Nanobody mutations against a DUF4313 domain-containing protein

The target is a DUF4313 domain-containing protein from Anaerobutyricum hallii, or possibly one domain of it.

Target sequence: MNNKFTYTFLGNQYVLEIYKTSYINNGNLAISAVISETQESFDILTVNVDDLPYGMACLDTNNLPGIYEALMEAGLIYETGFTMKSGFNTYPVALFNVDELPELEVQN

Starting nanobody: QVQLVESGGGLVQPGGSLRLSCAASRSIDGVYLMGWYRQAPGKERESVASHILDDYTMYADSVKGRFTISRDNAKNTVYLQMNSLKPEDTAVYYCTTIDISAGARSWGQGTQVTVSS

Computed backbone of the complex, before any changes:
Amino acid sequence: MNNKFTYTFLGNQYVLEIYKTSYINNGNLAISAVISETQESFDILTVNVDDLPYGMACLDTNNLPGIYEALMEAGLIYETGFTMKSGFNTYPVALFNVDELPELEVQN
Amino acid sequence: QVQLVESGGGLVQPGGSLRLSCAASRSIDGVYLMGWYRQAPGKERESVASHILDDYTMYADSVKGRFTISRDNAKNTVYLQMNSLKPEDTAVYYCTTIDISAGARSWGQGTQVTVSS
């Protein structure tokens, strides 16, 4: 299972599965998460700030506290050491191992 | 997997220039990210510059306009040209690569850069 990780949000622990897709406007990588047990949509983990090389994405650490650390702990992202700003928010840029991630429409 | 060897560090006066080299033990063609981090005494390691895919580059705000990252695939080498050096640039500089297809991140052993009058 190369696409699962544990994430605690508002005191609740989830096992999430991530899937790759893209933003229509610029083709940037988007990462969608579902709850593994129920297959219900959890959230989009990324933010589309500005053009990035494919595989990189800004993480929505403003709305999803601890999401960067959870993905790092699970070995799902590499640190790039860079950030992007949008308005008053600063978002870390992460590199996903996209070859190991399923497309959003993998469900059967 | 890939071994990285940095060179070109040393002692230089403020306003001077240095060119760091990072030689890779195998082909860097197709390596996703090649970059430089630095760590000053008592500080956390920070990203300085990265070359991503064909021609995308990213720089820390503190070095923009002064540092230039480049690569030579034929020599399996990445370079950091450092101009207008300042005392705050003093650090150990580390080369790093990310090869997504191999699932591996590699680090060099580091080269010392000292900017002092």

The site is mostly loops. It offers hydrophobic side chains, including Pro53, Met56, Tyr78, Phe82 and Leu95, alongside accessible backbone and acidic residues. Numbering is sequential along each chain and follows no antibody scheme. Nothing here is measured: all structures and effects on binding come from a model.

The first design changes arginine 105 to phenylalanine in the binder's CDR3. The arginine rests against target Tyr78 and hydrogen-bonds to the backbone of Glu79. The predicted verdict is reduced binding, so the starting nanobody remains the running best. Phe105 only grazes Glu79, and binder Ile98 loses contact with Tyr78. The ring cannot replace the hydrogen bond, which probably contributes.

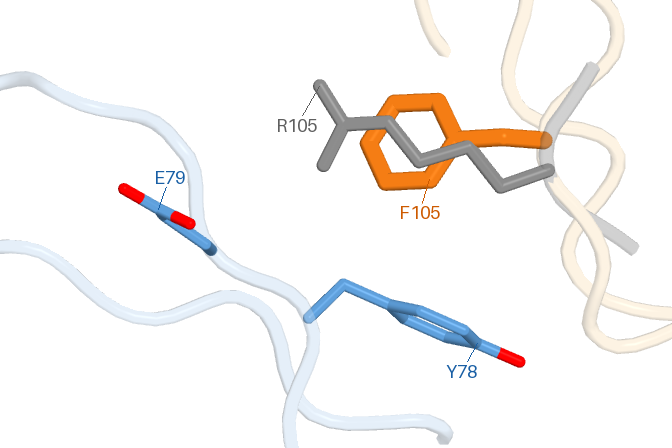
Arginine 105 to phenylalanine beside target Tyr78 and Glu79, with the old side chain gray, the new one orange and target residues blue. The close-ups each come from a single predicted structure, whose polar contacts are dashed; the text counts only contacts that most of the models share.

Next is tyrosine 59 to phenylalanine, at a CDR2 position that just brushes target Phe82. Predicted affinity increases, and the mutation is kept. Without its hydroxyl the ring makes the same marginal contact, so the contacts do not explain the gain.

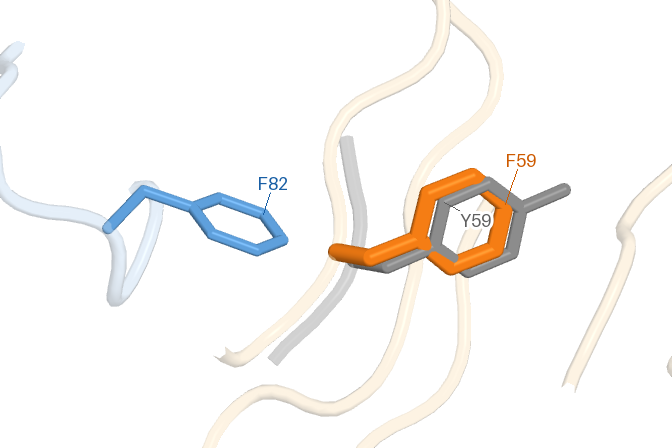
Tyrosine 59 to phenylalanine, near target Phe82.

One design combines tyrosine 32 to valine and leucine 33 to isoleucine in CDR1 with leucine 53 to methionine in CDR2. Tyr32 lies against target Tyr54, Met56 and Leu95 and hydrogen-bonds to the Tyr54 backbone. Leu33 skims target Met56, and Leu53 skims Pro53 and Tyr54. Against the running best, modelled binding is much weaker. Val32 and Ile33 contact only Leu95, Met53 has no stable partner, and binder Arg105 leaves Tyr78. Losing the tyrosine is a plausible cause, though this design cannot isolate it.

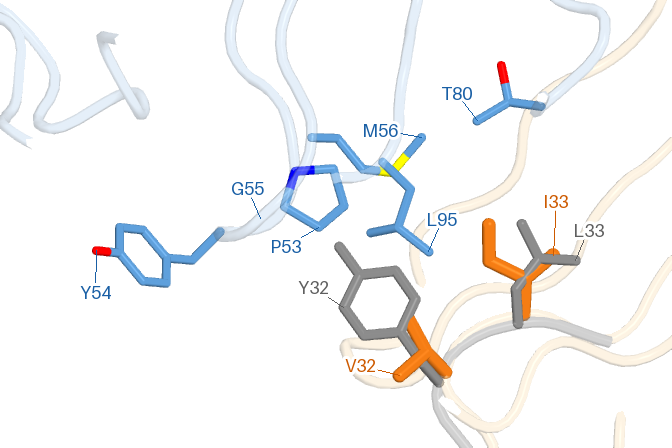
Tyrosine 32 to valine and leucine 33 to isoleucine, with target Tyr54, Met56 and Leu95.

Arginine 105 to glycine removes the side chain that reaches target Tyr78 and the Glu79 backbone. In the model, this strongly disfavors complex formation. Gly105 makes no lasting contact. Together with the phenylalanine result, this suggests that the position needs both reach and a hydrogen-bond donor.

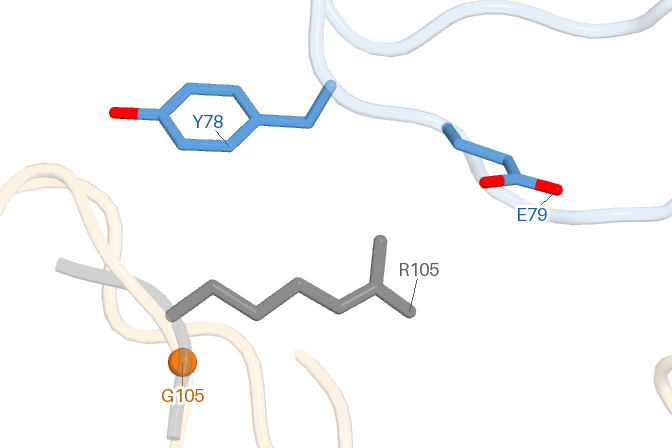
Arginine 105 to glycine, beside target Tyr78 and Glu79.

Phenylalanine 59 to serine, isoleucine 98 to valine and arginine 105 to histidine come together. Phe59 brushes target Phe82, Ile98 in CDR3 sits against Tyr78 and Leu95, and Arg105 engages Tyr78 and Glu79. The combination is expected to reduce binding sharply. Ser59 and Val98 keep the same partners, while His105 only grazes its two and lacks the hydrogen bond. That resembles the earlier losses at 105, but the other mutations may contribute.

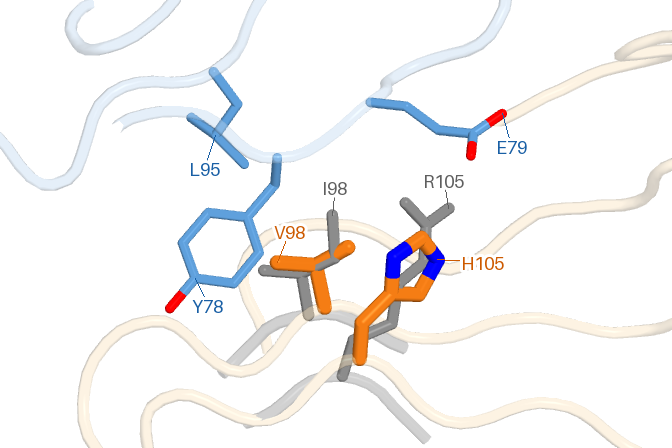
Isoleucine 98 to valine and arginine 105 to histidine, with target Tyr78, Glu79 and Leu95.

Serine 50 to lysine replaces a small CDR2 residue lying against target Phe82. The computed verdict is greatly reduced binding. The model cannot place this binder reliably, so there are no new contacts to read. A long, charged side chain may simply not fit beside the ring.

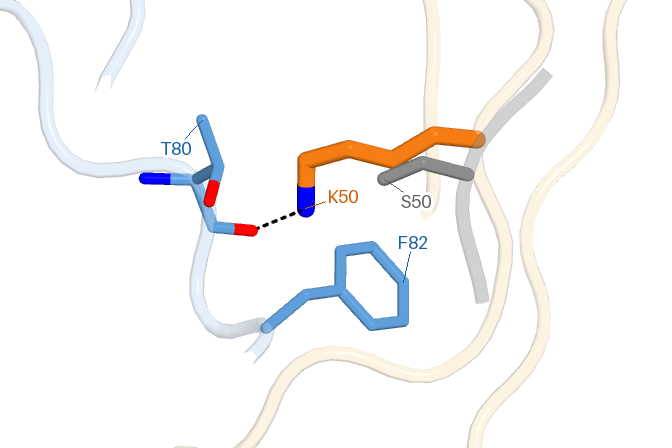
Serine 50 to lysine, near target Thr80 and Phe82.

Isoleucine 100 to leucine alters a CDR3 residue touching target Leu95 and Asn97. Predicted affinity rises, and Leu100 joins Phe59 in the running best. Leucine retains both contacts, adds Tyr78 and forms a backbone hydrogen bond to Asn97, while binder Tyr37 gains contact with target Glu79. Moving the branch one carbon outward probably lets the residue seat better.

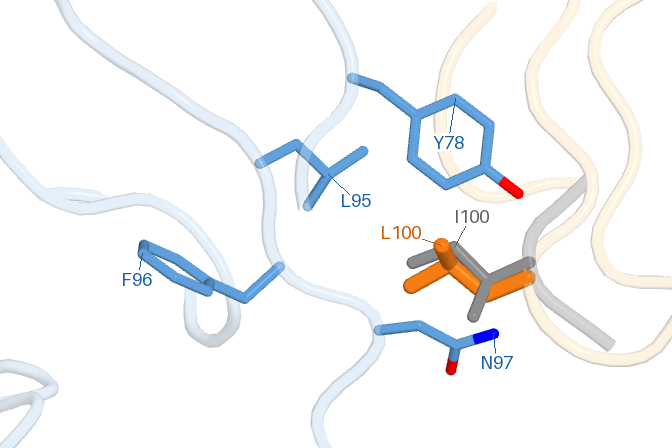
Isoleucine 100 to leucine, among target Tyr78, Leu95, Phe96 and Asn97.

Isoleucine 98 to arginine puts a charge where the binder meets target Tyr78 and Leu95. Modelled binding is weaker than for the running best. Arg98 leaves both for a salt bridge with Glu79, and the pose shifts, taking binder Tyr32 from target Tyr54 and Met56 to Tyr78 and Glu79. The ion pair apparently cannot repay the lost hydrophobic fit.

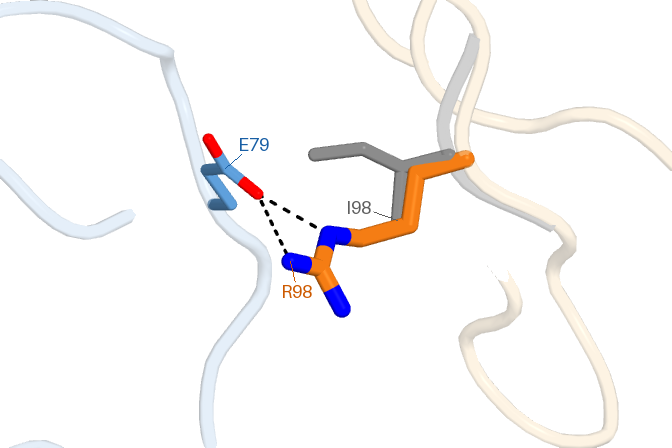
Isoleucine 98 to arginine near target Glu79, with the old binder laid onto the new pose.

The next design carries valine 31 to isoleucine in CDR1, tyrosine 56 to tryptophan in CDR2 and glycine 103 to lysine in CDR3. Val31 has no regular partner, Tyr56 rests on target Pro53, and the Gly103 backbone hydrogen-bonds to target Tyr78. The set is predicted to favor complex formation, and all three are carried forward. Ile31 still has no partner, Trp56 covers target Asp51, Leu52 and Pro53, and Lys103 trades the backbone bond for packing and a salt bridge with target Glu100. The broader ring and the charge pair could both help, but their shares are unknown.

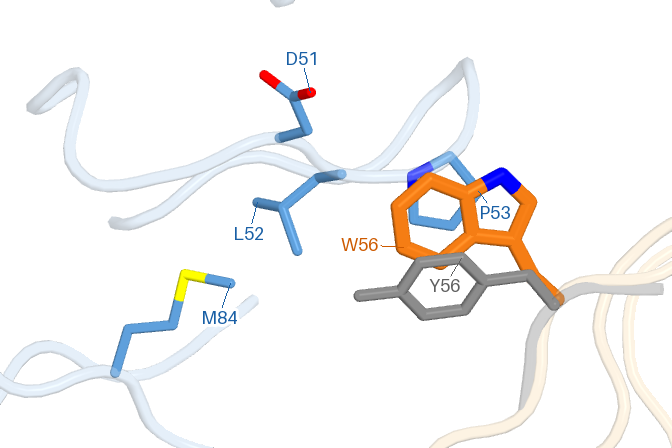
Tyrosine 56 to tryptophan, with target Asp51, Leu52, Pro53 and Met84.

Alanine 104 to arginine lengthens a CDR3 residue that skims target Tyr78. It does essentially nothing to predicted binding and is not kept. Arg104 touches Tyr78 just as lightly, and its charge appears to find no partner.

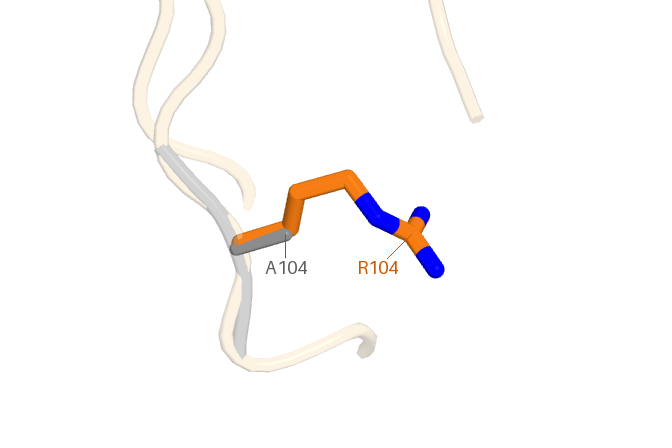
Alanine 104 to arginine, with no target residue close enough to draw.

Isoleucine 98 to proline revisits the contact with target Tyr78 and Leu95. The modelled verdict is a large loss of binding. Pro98 keeps both partners, but binder Leu100 loses Leu95 and its bond to Asn97, and binder Lys103 no longer packs against Glu100. Proline's constrained backbone probably distorts the rest of CDR3.

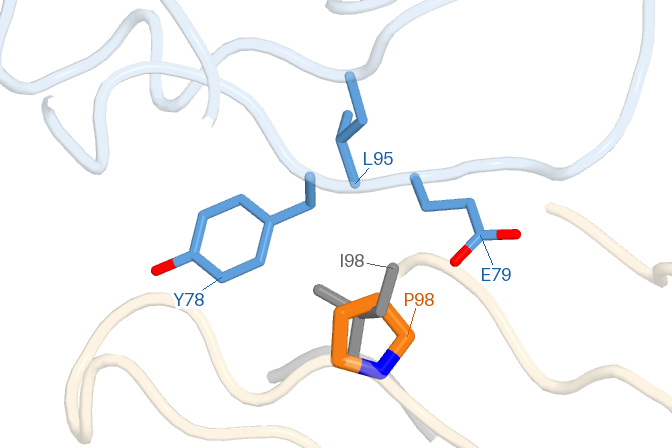
Isoleucine 98 to proline, with target Tyr78, Glu79 and Leu95.

Tyrosine 32 to valine now comes alone, replacing the ring that spans target Tyr54, Met56 and Leu95. Computed affinity falls relative to the running best. Val32 reaches only Leu95, the bond to the Tyr54 backbone is gone, and binder Lys103 loses its packing against Glu100. Valine seems too short to span this surface, and it has no hydroxyl.

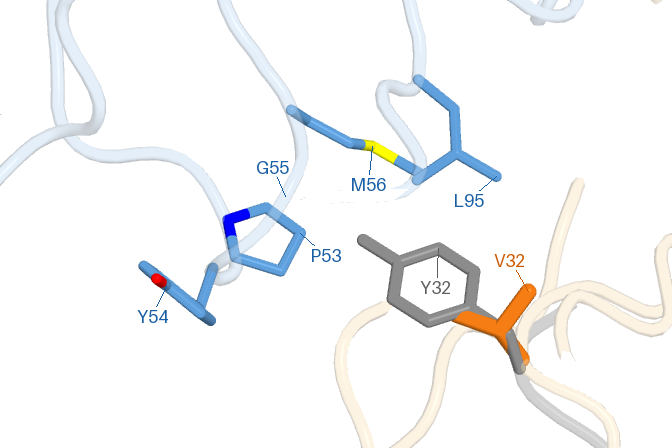
Tyrosine 32 to valine, with target Tyr54, Met56 and Leu95.

Methionine 34 to valine changes a CDR1 residue with no persistent target contact. Predicted binding is about equivalent, and Met34 stays. Val34 also makes no lasting contact. Target Met56 loses binder Tyr32 and gains binder Met58, changes that may offset each other.

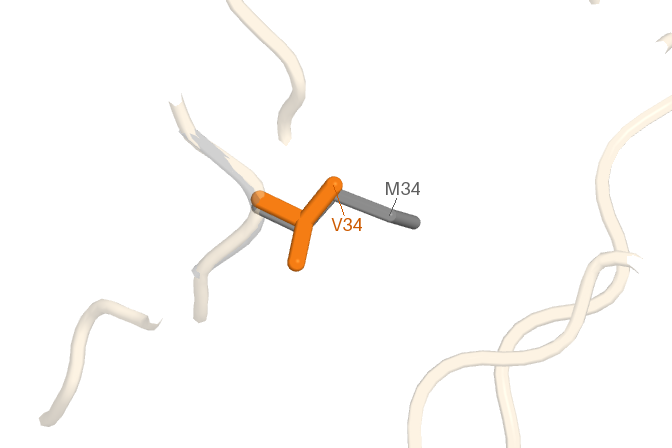
Methionine 34 to valine, with no target residue near enough to show.

Leucine 53 to valine shortens a CDR2 side chain that grazes target Pro53 and Tyr54. Complex formation seems unaffected in the model, and Leu53 stays. Val53 loses those faint contacts, which suggests they contribute little.

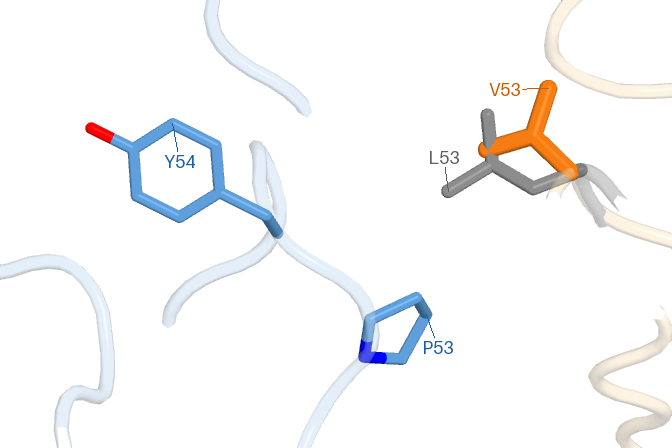
Leucine 53 to valine, near target Pro53 and Tyr54.

Leucine 100 to arginine replaces the residue seated against target Tyr78, Leu95 and Asn97. The expected effect is to reduce binding. Arg100 finds no stable partner, and binder Tyr32 trades target Tyr54 and Met56 for Tyr78 and Asn97. A charged side chain probably suits this largely nonpolar patch poorly.

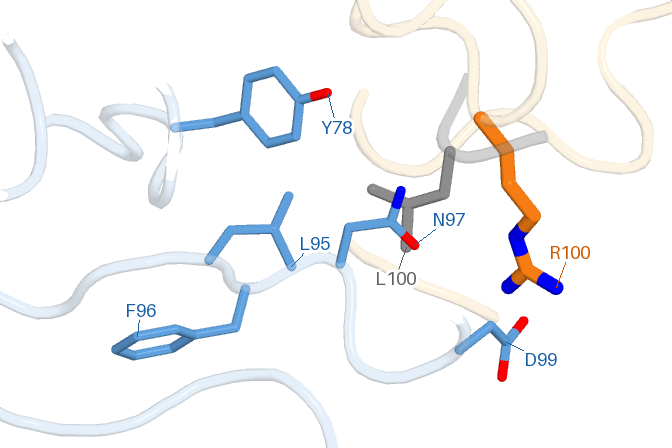
Leucine 100 to arginine, with target Tyr78, Leu95, Asn97 and Asp99.

Leucine 100 to tyrosine offers the same patch an aromatic ring. The predicted verdict is much poorer binding. Tyr100 touches target Asn97 and hydrogen-bonds to the backbones of target Phe96 and Val98, but gives up Tyr78, Leu95 and the bond to Asn97. The new polar contacts apparently cannot replace leucine's compact fit.

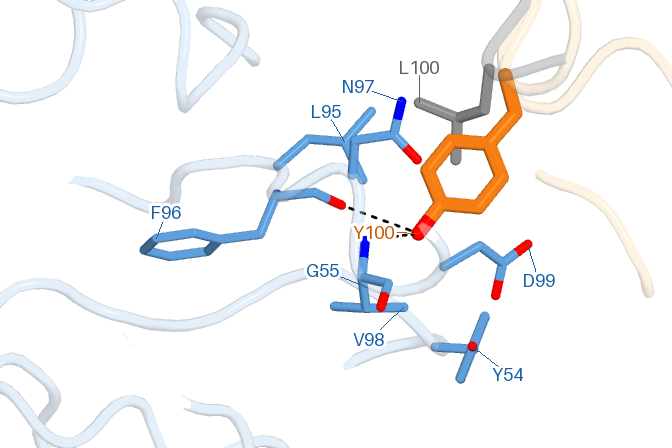
Leucine 100 to tyrosine, with target Leu95, Phe96, Asn97 and Val98.

Tyrosine 32 to proline again changes the residue that bonds to the target's Tyr54 backbone and touches Tyr54, Met56 and Leu95. Modelled affinity drops steeply. Pro32 retains only Leu95, binder Leu33 picks up target Thr80, and binder Lys103 loses its packing against Glu100. The losses match those with valine, so the extra cost may come from constraining the CDR1 backbone.

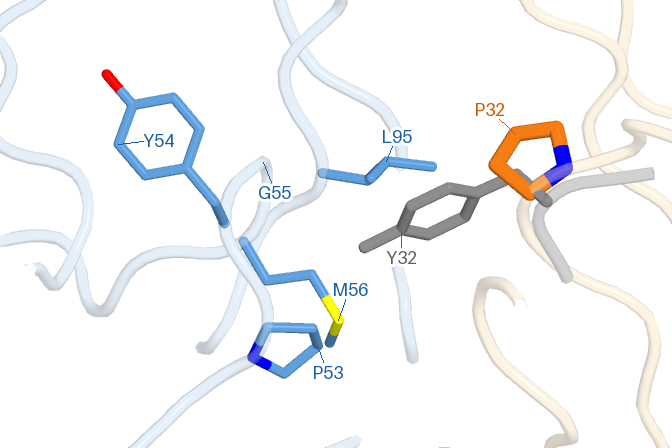
Tyrosine 32 to proline, with target Tyr54, Met56 and Leu95.

The best design overall carries valine 31 to isoleucine, tyrosine 56 to tryptophan, tyrosine 59 to phenylalanine, isoleucine 100 to leucine and glycine 103 to lysine. It is predicted to bind far better than the starting nanobody, and its interface is modelled with confidence.

Final sequence: QVQLVESGGGLVQPGGSLRLSCAASRSIDGIYLMGWYRQAPGKERESVASHILDDWTMFADSVKGRFTISRDNAKNTVYLQMNSLKPEDTAVYYCTTIDLSAKARSWGQGTQVTVSS

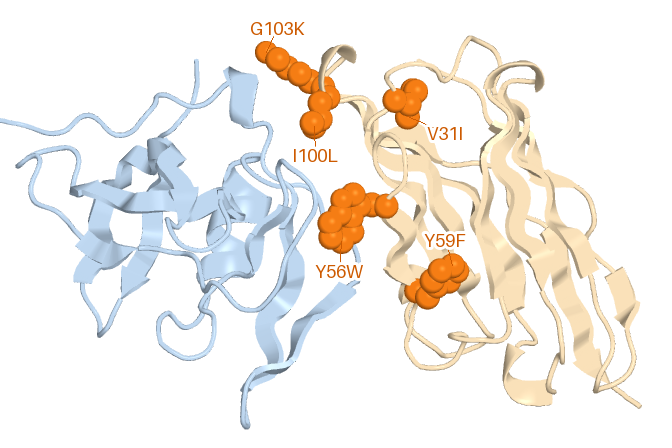
The final complex, with the target pale blue, the binder pale orange and side chains that differ from the start as orange spheres.

Against this target, the predictions favor a hydrophobic center held by hydrogen bonds involving backbone. Binder Ile98 and Leu100 supply aliphatic packing against target Tyr78 and Leu95. Binder Tyr32 spans target Tyr54, Met56 and Leu95 and bonds to the Tyr54 backbone, while binder Arg105 reaches the Glu79 backbone. Around target Phe82, the binder presents Ser47, Met58 and a small residue at 50, and its framework Tyr37 and Arg45 engage Glu79, though of these only position 50 is tested. Trp56 over target Pro53 and Lys103 beside target Glu100 are favored as a set with Ile31, and Phe59 is favored for no evident structural reason.

The substitutions tried at binder positions 34, 53 and 104 make little predicted difference. The predictions argue against proline at 32 or 98, valine at 32, arginine at 98 or 100, tyrosine at 100, lysine at 50, and replacements for Arg105 that give up its hydrogen bond.